# A helical minibinder against a Bacteroidota DUF4393 protein

The target was a DUF4393 domain-containing protein from Bacteroidota, or possibly one domain of it.

Target sequence: MNKESETELISLSTNLGEAALDSLLKDGLFKDIPVIGSLLSIGKLTKSVCDILLLKRILIFINELHIKDQRDIDELKEKYFKDEDFQEIGSKILFLLERADDAKKIGWQAKLFRIYLDGKISKSKYMRLSSLIANSFAPDAEQISIFLNKKSITSNNGRIDHYVLEHLFSIGLISNAGFDGGDAAGNNSGVIYQLNDFGKIFLYQVLRSQNSPN

The site was largely helical, with leucines and isoleucines bordered by charged residues. The 71-residue binder lay against it with two helices.

Starting binder: MKKLSKKEKKKIKKELEKLSFKGLQQAAEFAQFSMDNEGDSSEEVKEEFKEMGEELKFLTAQYKKLKKKLQ

The two are predicted to dock like this:
């Protein structure tokens, strides 16, 4: 079999998976899963002309919520997702998923939404932090982990590019806490940066949720 | 010919629920793999796509068949 025939077979296999997703959507499998049905209705994905990329992102998002028991999700839905409230939040989720410029943001948005569903943050904090994540440059946002178990990082610490700290500051995950002259050699000098409330949520609840001791 | 009992309907609905969550997981794994490997033409990736597609096709057939029993 030549290389062109193998490429055609790979295309057929990809189309097979996408055709199966479309069939499961039309048969109502996804509408029976908590939260998915509401998102599909808001996104107008209930009929044949389907945005496959958006569907894939919704599926990844919902799977990352770690639905363990449909009854638990149904109870949270009834408690937190009255028609008017869910229309706003669901529309925002779809906007964030459609515009995600890095696949990691889909998982981050799902974990943040789960934190909100669990009642650990307010709607106001959810709405703001989800936007801050969406505006981030994902590789720089991940480097917020340098703050793990630290109160502050100075701009001239020698461990992280100053430009990364400026990015984290500009998107609103860290705050300027003053200036440090450093030691006699100038080590650990410059702007003092500290996690703000949103940076703490992002680092300790979104990025480190599975391995966090607390 | 014979109508399903309440007990039989409950059993089928439980099976549909299990299949729905399995379907979500497999569909999400396909979606994640598809996004992670966009443009990759290696033989290993090609074979993985084929396997995932066949699994989803099989699950779709199972879901349809089981759902028809409730009608």
């Amino acid at each position: 079999m030549n290389k062109e025939s193998e490429t055609e077979l790979i295309s057929l296999s990809t189309n097979l998976g996408e055709a199966a997703l479309d069939s499961l959507l039309k048969d109502g499998l996804f509408k029976d899963i908590p939260v998915i049905g509401s998102l599909l209705s808001i996104g107008k994905l209930t009929k044949s002309v389907c945005d496959i990329l958006l569907l894939k992102r919704i599926l990844i998002f919902i799977n990352e919520l770690h639905i363990k028991d449909q009854r638990d999700i149904d109870e949270l839905k009834e408690k937190y997702f009255k028609d008017e409230d869910f229309q706003e939040i669901g529309s925002k989720i779809l906007f964030l998923l459609e515009r995600a410029d890095d696949a990691k943001k889909i998982g981050w948005q799902a974990k943040l939404f789960r934190i909100y569903l669990d009642g650990k943050i307010s709607k106001s904090k959810y709405m703001r932090l989800s936007s801050l994540i969406a505006n981030s440059f994902a590789p720089d946002a991940e480097q917020i982990s340098i703050f793990l178990n630290k109160k502050s990082i100075t701009s001239n610490n020698g461990r992280i590019d100053h430009y990364v700290l400026e990015h984290l500051f500009s998107i609103g995950l860290i705050s300027n806490a003053g200036f440090d002259g450093g030691d006699a050699a100038g080590n650990n000098s410059g702007v003092i940066y500290q996690l703000n409330d949103f940076g703490k949520i992002f680092l300790y609840q979104v990025l480190r949720s599975q391995n966090s001791p607390n | 010919m014979k109508k399903l009992s309440k007990k039989e309907k409950k059993k089928i609905k439980k099976e549909l629920e299990k299949l729905s969550f399995k379907g979500l997981q497999q569909a999400a794994e396909f979606a994640q793999f598809s996004m992670d490997n966009e443009g990759d033409s290696s033989e290993e990736v090609k074979e993985e796509f084929k396997e995932m597609g066949e699994e989803l096709k099989f699950l779709t057939a199972q879901y349809k068949k089981l759902k028809k029993k409730l009608q």

All structures and binding outcomes here were computed, not measured.

## Both faces of the binder

The first variant changed binder Gln32 to Phe, Leu56 to Tyr and Lys67 to Thr. Gln32 had rested on target Ile60, Leu56 had met Gly17, and Lys67 had hydrogen-bonded to the Asp27 backbone. Predicted engagement fell sharply relative to the starting design. No reliable pose emerged; crowding or a lost hydrogen bond could have been responsible.

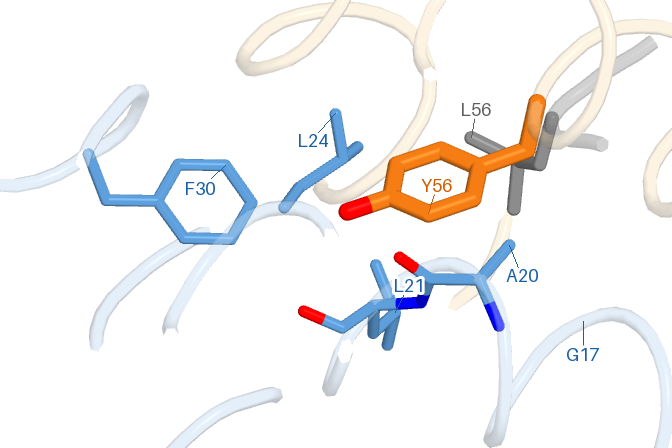
Leu56 to Tyr near target Gly17, Ala20 and Leu21, overlaid on the earlier pose, with the old side chain gray, the new orange and target residues blue. Each close-up shows one of several predicted models, with close polar atoms joined by dashes; only those that persist from model to model count as bonds in the text.

Next came Leu24 to Val, Ala28 to Gln and Gly53 to Tyr. Binder Leu24 had contacted target Ile33 and Ile62, Ala28 had met Leu59 and Asn63, and Gly53 had grazed Leu16 and Gly17. This variant was a weaker predicted binder. Its placement was uncertain, and no substitution could be singled out.

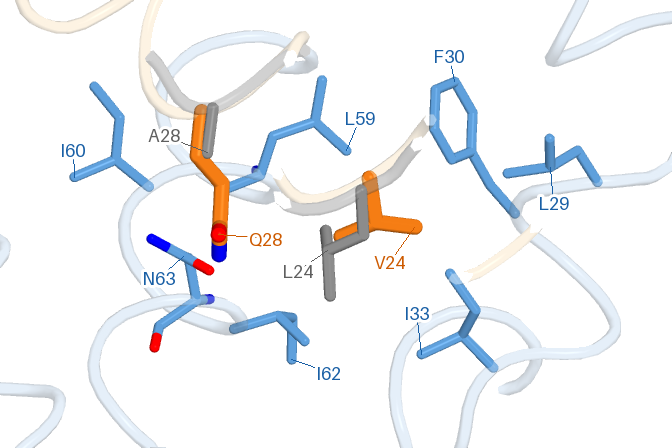
Leu24 to Val and Ala28 to Gln, overlaid on the earlier pose, near target Ile33, Leu59, Ile62 and Asn63.

## The second helix

Binder Lys57, which lay against target Leu16, became Phe. Predicted affinity roughly matched that of the starting design, which was retained. The ring also lay on Leu16, perhaps offering little beyond what lysine's aliphatic stem had supplied.

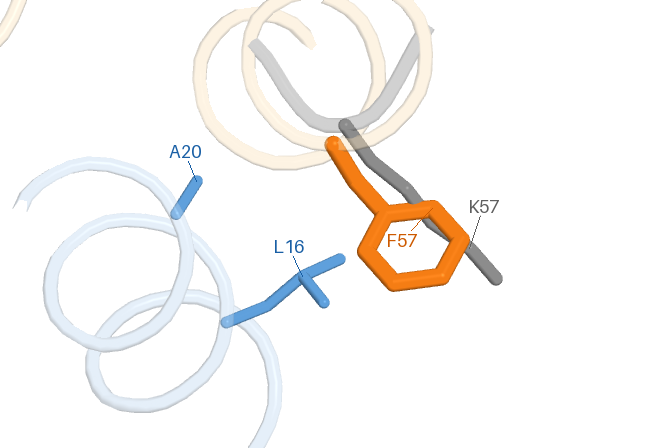
Lys57 to Phe beside target Leu16 and Ala20.

Phe49 to Leu, Lys50 to Tyr and Thr60 to Ala followed together. Binder Phe49 had brushed target Ser13 and Thr14, Lys50 had skimmed Ser13, and Thr60 had sat on Leu24. Predicted binding improved, and this became the working design. Tyr50 reached target Leu16, Ala60 still met Leu24, and Leu49 only grazed Thr14. The ring plausibly covered more hydrophobic surface, although the three effects were not separated.

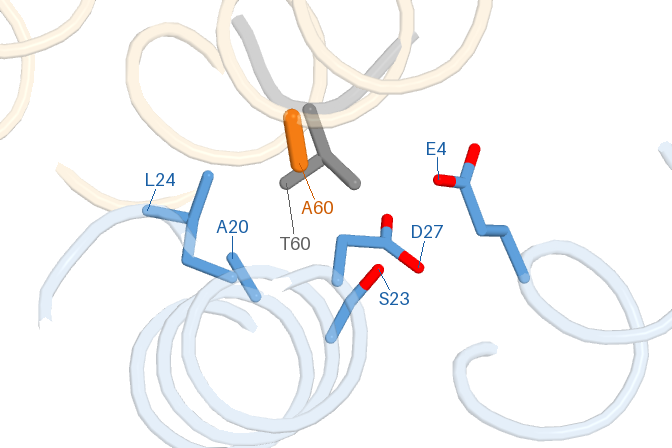
Thr60 to Ala near target Ala20, Ser23 and Leu24.

The next variant combined Leu56 to Tyr, Leu59 to Tyr and Ala61 to His. Binder Leu56 had lightly touched target Gly17, Ala20, Leu21 and Leu24; Leu59 had rested on Leu24; Ala61 had no lasting partner. Modelled engagement was greatly reduced. The binder shifted, with Tyr56 contacting target Leu24, Leu29, Phe30, Ile33 and Ile36, while binder Ala27 lost target Phe30. The larger rings may have gained contacts by displacing existing ones.

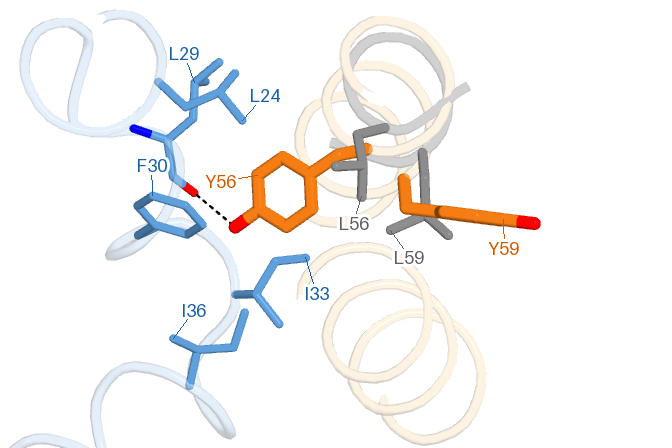
Leu56 to Tyr and Leu59 to Tyr near target Leu24, Leu29, Phe30 and Ile33, with the old binder overlaid on the new pose.

## The first helix and its neighbours

Ser20 to Asp, Ala31 to Ser and Lys57 to Met altered binder residues that had touched target Leu29, Lys56 and Ile60, and Leu16, respectively. The variant was predicted to bind much more weakly. In a shifted pose, Asp20 hydrogen-bonded to the target Val35 backbone, Ser31 kept its partners, and Met57 moved to Leu24. Binder Leu24 lost Ile33, suggesting that hydrophobic packing had suffered.

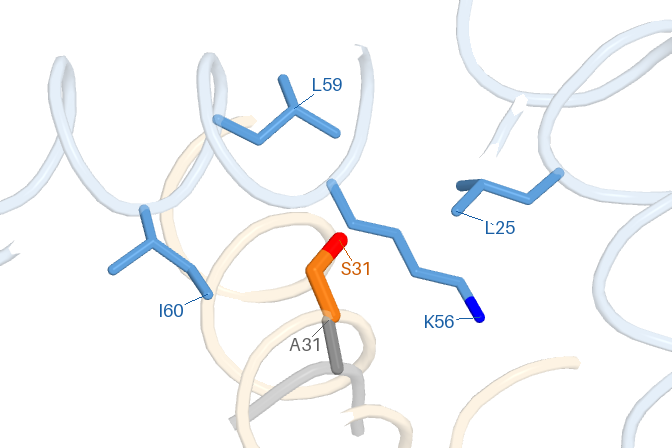
Ala31 to Ser beside target Lys56, Leu59 and Ile60.

Then came Ala28 to Phe, Ser34 to Ala and Lys64 to Val. Binder Ala28 had faced target Leu59 and Asn63, Ser34 had hydrogen-bonded to Lys56, and Lys64 had leaned on Asp27. Computed affinity dropped steeply, leaving no dependable pose. Phe28 may not have fitted, and Ala34 lacked the hydroxyl for that bond.

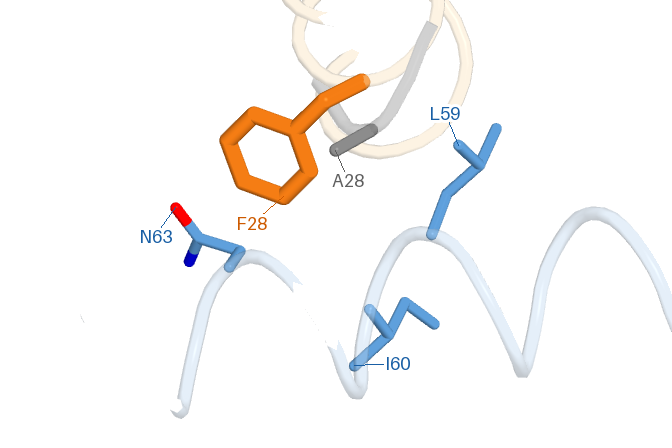
Ala28 to Phe facing target Leu59, Ile60 and Asn63.

Another variant made Leu24 to Ile, Phe30 to Gly and Ser34 to Thr. Binder Leu24 had met target Ile33 and Ile62, Phe30 had covered Gly17, Glu18 and Leu21, and Ser34 had bonded to Lys56. Predicted binding worsened greatly, and the complex could not be modelled with confidence. Replacing a broad ring with helix-destabilizing glycine was a likely contributor, though untested alone.

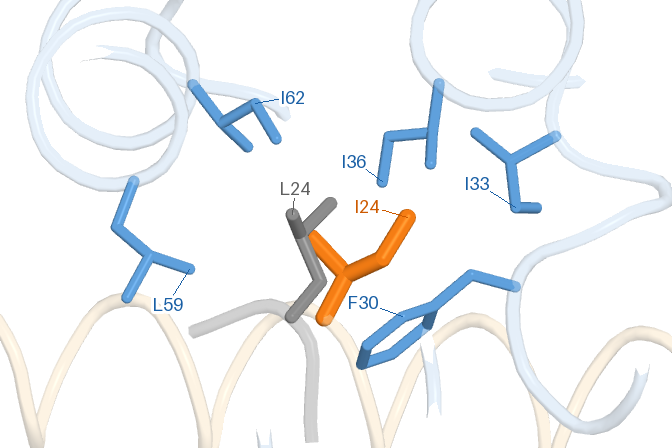
Leu24 to Ile among target Phe30, Ile33, Ile36, Leu59 and Ile62.

## The leucine and isoleucine patches

Binder Ala60, resting on target Leu24, was changed to Ile. Predicted engagement declined. Ile60 added target Ala20, and binder Lys64 formed a salt bridge with Asp27, but binder Leu59 lost target Leu24. The branched side chain may have disturbed a close fit between helices.

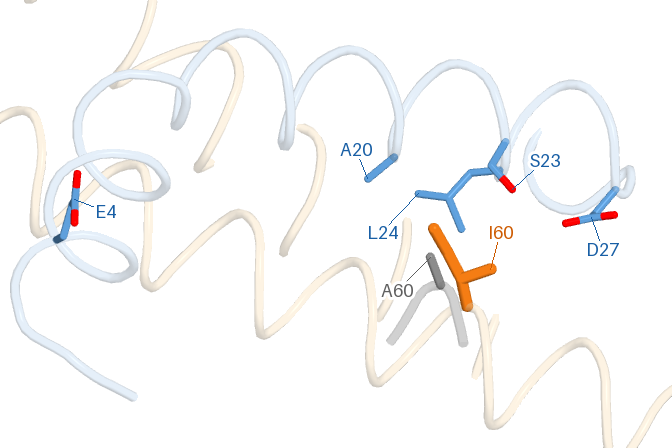
Ala60 to Ile near target Ala20, Ser23, Leu24 and Asp27.

Leu24 to Arg replaced the binder residue lying against target Ile33 and Ile62. This was a far weaker binder by prediction. Arginine reached the same isoleucines, so the likely cost was placing a charge in hydrophobic surroundings.

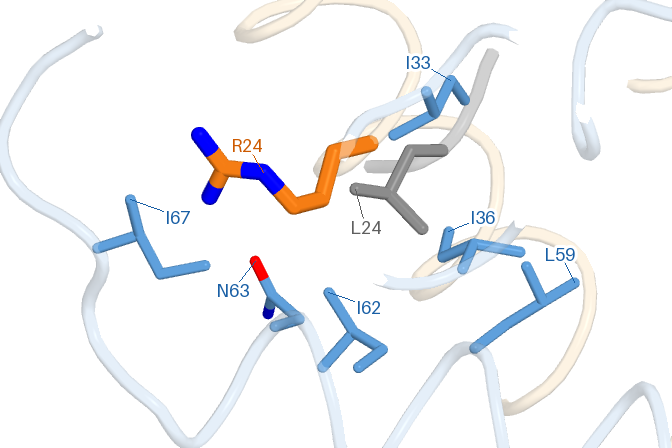
Leu24 to Arg among target Ile33, Ile36, Leu59 and Ile62.

## Where the helices approach closely

Gln25 to Asn, Ala31 to Trp and Gly53 to Arg came together. Binder Gln25 had skimmed target Asn63, Ala31 had sat against Lys56 and Ile60, and Gly53 had grazed Leu16, Gly17 and Ala20. Expected affinity decreased greatly. No credible pose was found, possibly because large side chains had replaced very small ones.

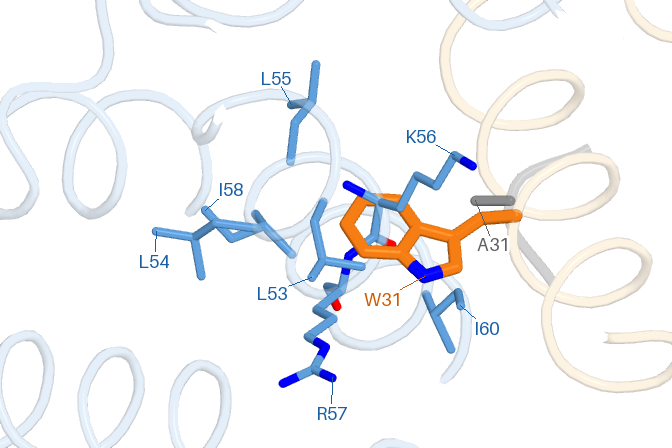
Ala31 to Trp, overlaid on the earlier pose, near target Lys56, Arg57 and Ile60.

Binder Gly53, just touching target Leu16, Gly17 and Ala20, was then changed alone to Trp. Modelled binding was much worse, with no trustworthy placement. Together with the Tyr53 and Arg53 variants, this suggested that glycine's sparse contacts had reflected a close approach with little room to fill.

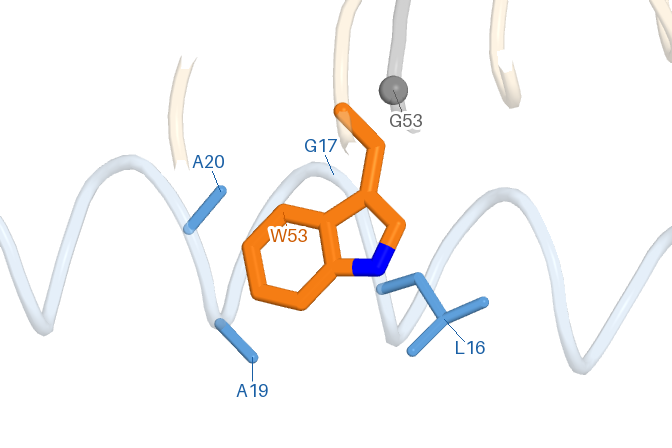
Gly53 to Trp opposite target Leu16, Gly17, Ala19 and Ala20.

## The rim and the Lys56 face of the target

Glu54 to Lys reversed the charge of a binder residue lying on target Leu16. Predicted engagement improved, and the substitution joined the working design. Lys54 only brushed Leu16, while binder Tyr50 gained Ile10. A positive charge may have better suited the acidic region around target Glu6, but no new salt bridge appeared to confirm that.

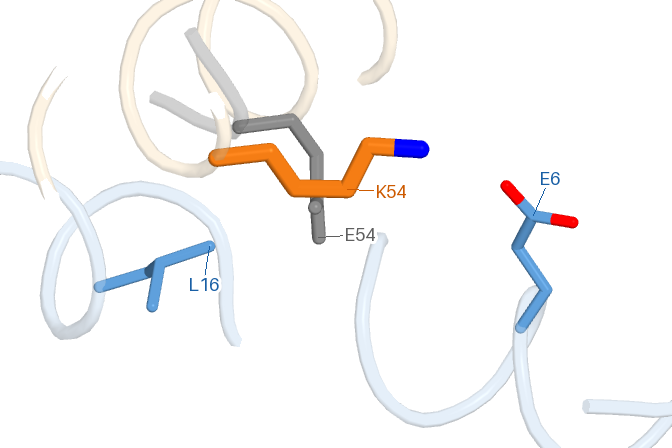
Glu54 to Lys near target Glu6 and Leu16.

Ser20 to Phe, Leu59 to Met and Tyr63 to Ala followed. Binder Ser20 had touched target Leu29, Leu59 had grazed Leu24 and Leu29, and Tyr63 had covered Asp27 and Leu29. The variant was predicted to be a much weaker binder. Phe20 and Ala63 both met Leu29, Met59 had no stable partner, and binder residues 63 and 64 lost Asp27. Removing the tyrosine may have uncovered this edge, though it was not isolated.

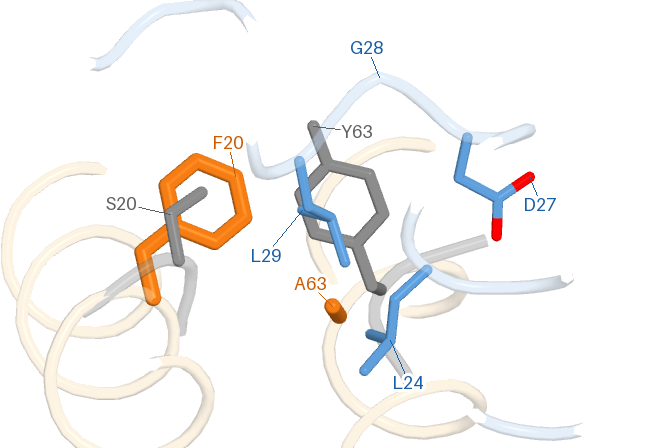
Tyr63 to Ala and Ser20 to Phe around target Leu24, Asp27, Gly28 and Leu29.

Ala31 to Trp was also made alone, where the binder's alanine now met target Lys56 and Leu59. Computed affinity fell heavily. Trp31 contacted target Leu21 and Lys56, but binder Ser34 lost its hydrogen bond to Lys56, Met35 lost Lys56, and Gln32 lost Ile60. The indole probably pushed this stretch of helix away.

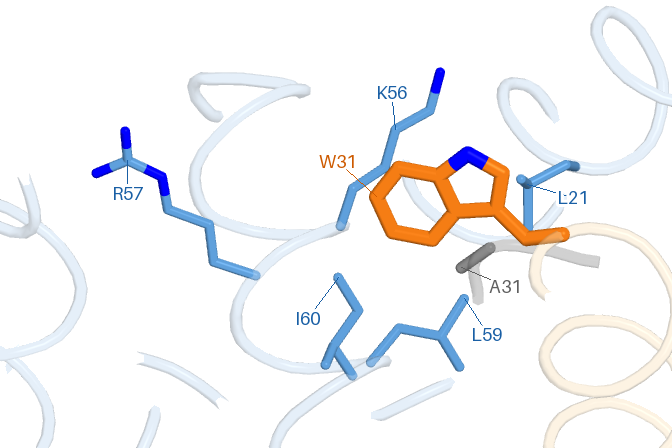
Ala31 to Trp among target Leu21, Lys56, Arg57, Leu59 and Ile60.

## What the target wants

The best design carried Phe49 to Leu, Lys50 to Tyr, Glu54 to Lys and Thr60 to Ala. It had a confidently modelled interface and was predicted to bind far better than the start.

Final binder: MKKLSKKEKKKIKKELEKLSFKGLQQAAEFAQFSMDNEGDSSEEVKEELYEMGKELKFLAAQYKKLKKKLQ

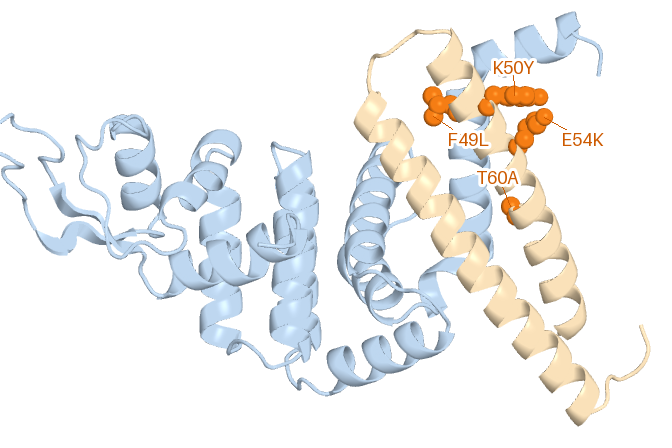
The final complex, with the target pale blue, the binder pale orange and the substituted side chains as orange spheres.

The predictions favored a hydrophobic binder Leu24 against target Ile33 and Ile62, and small residues at binder positions 31, 53 and 60, probably also 28. Less directly, they supported Phe30 over target Gly17 and Leu21, Leu56 against Ala20, Leu21 and Leu24, Tyr63 over Asp27 and Leu29, and Ser34 bonded to Lys56.

The predicted gains lay along the target's first helix, where binder Tyr50 finally covered Glu6, Leu9, Ile10 and Leu16, and Lys was preferred to Glu at position 54. Position 57 tolerated Lys or Phe. The predictions disfavored a charge in the hydrophobic patch and bulk where the helices approached closely, even when that bulk brought new contacts.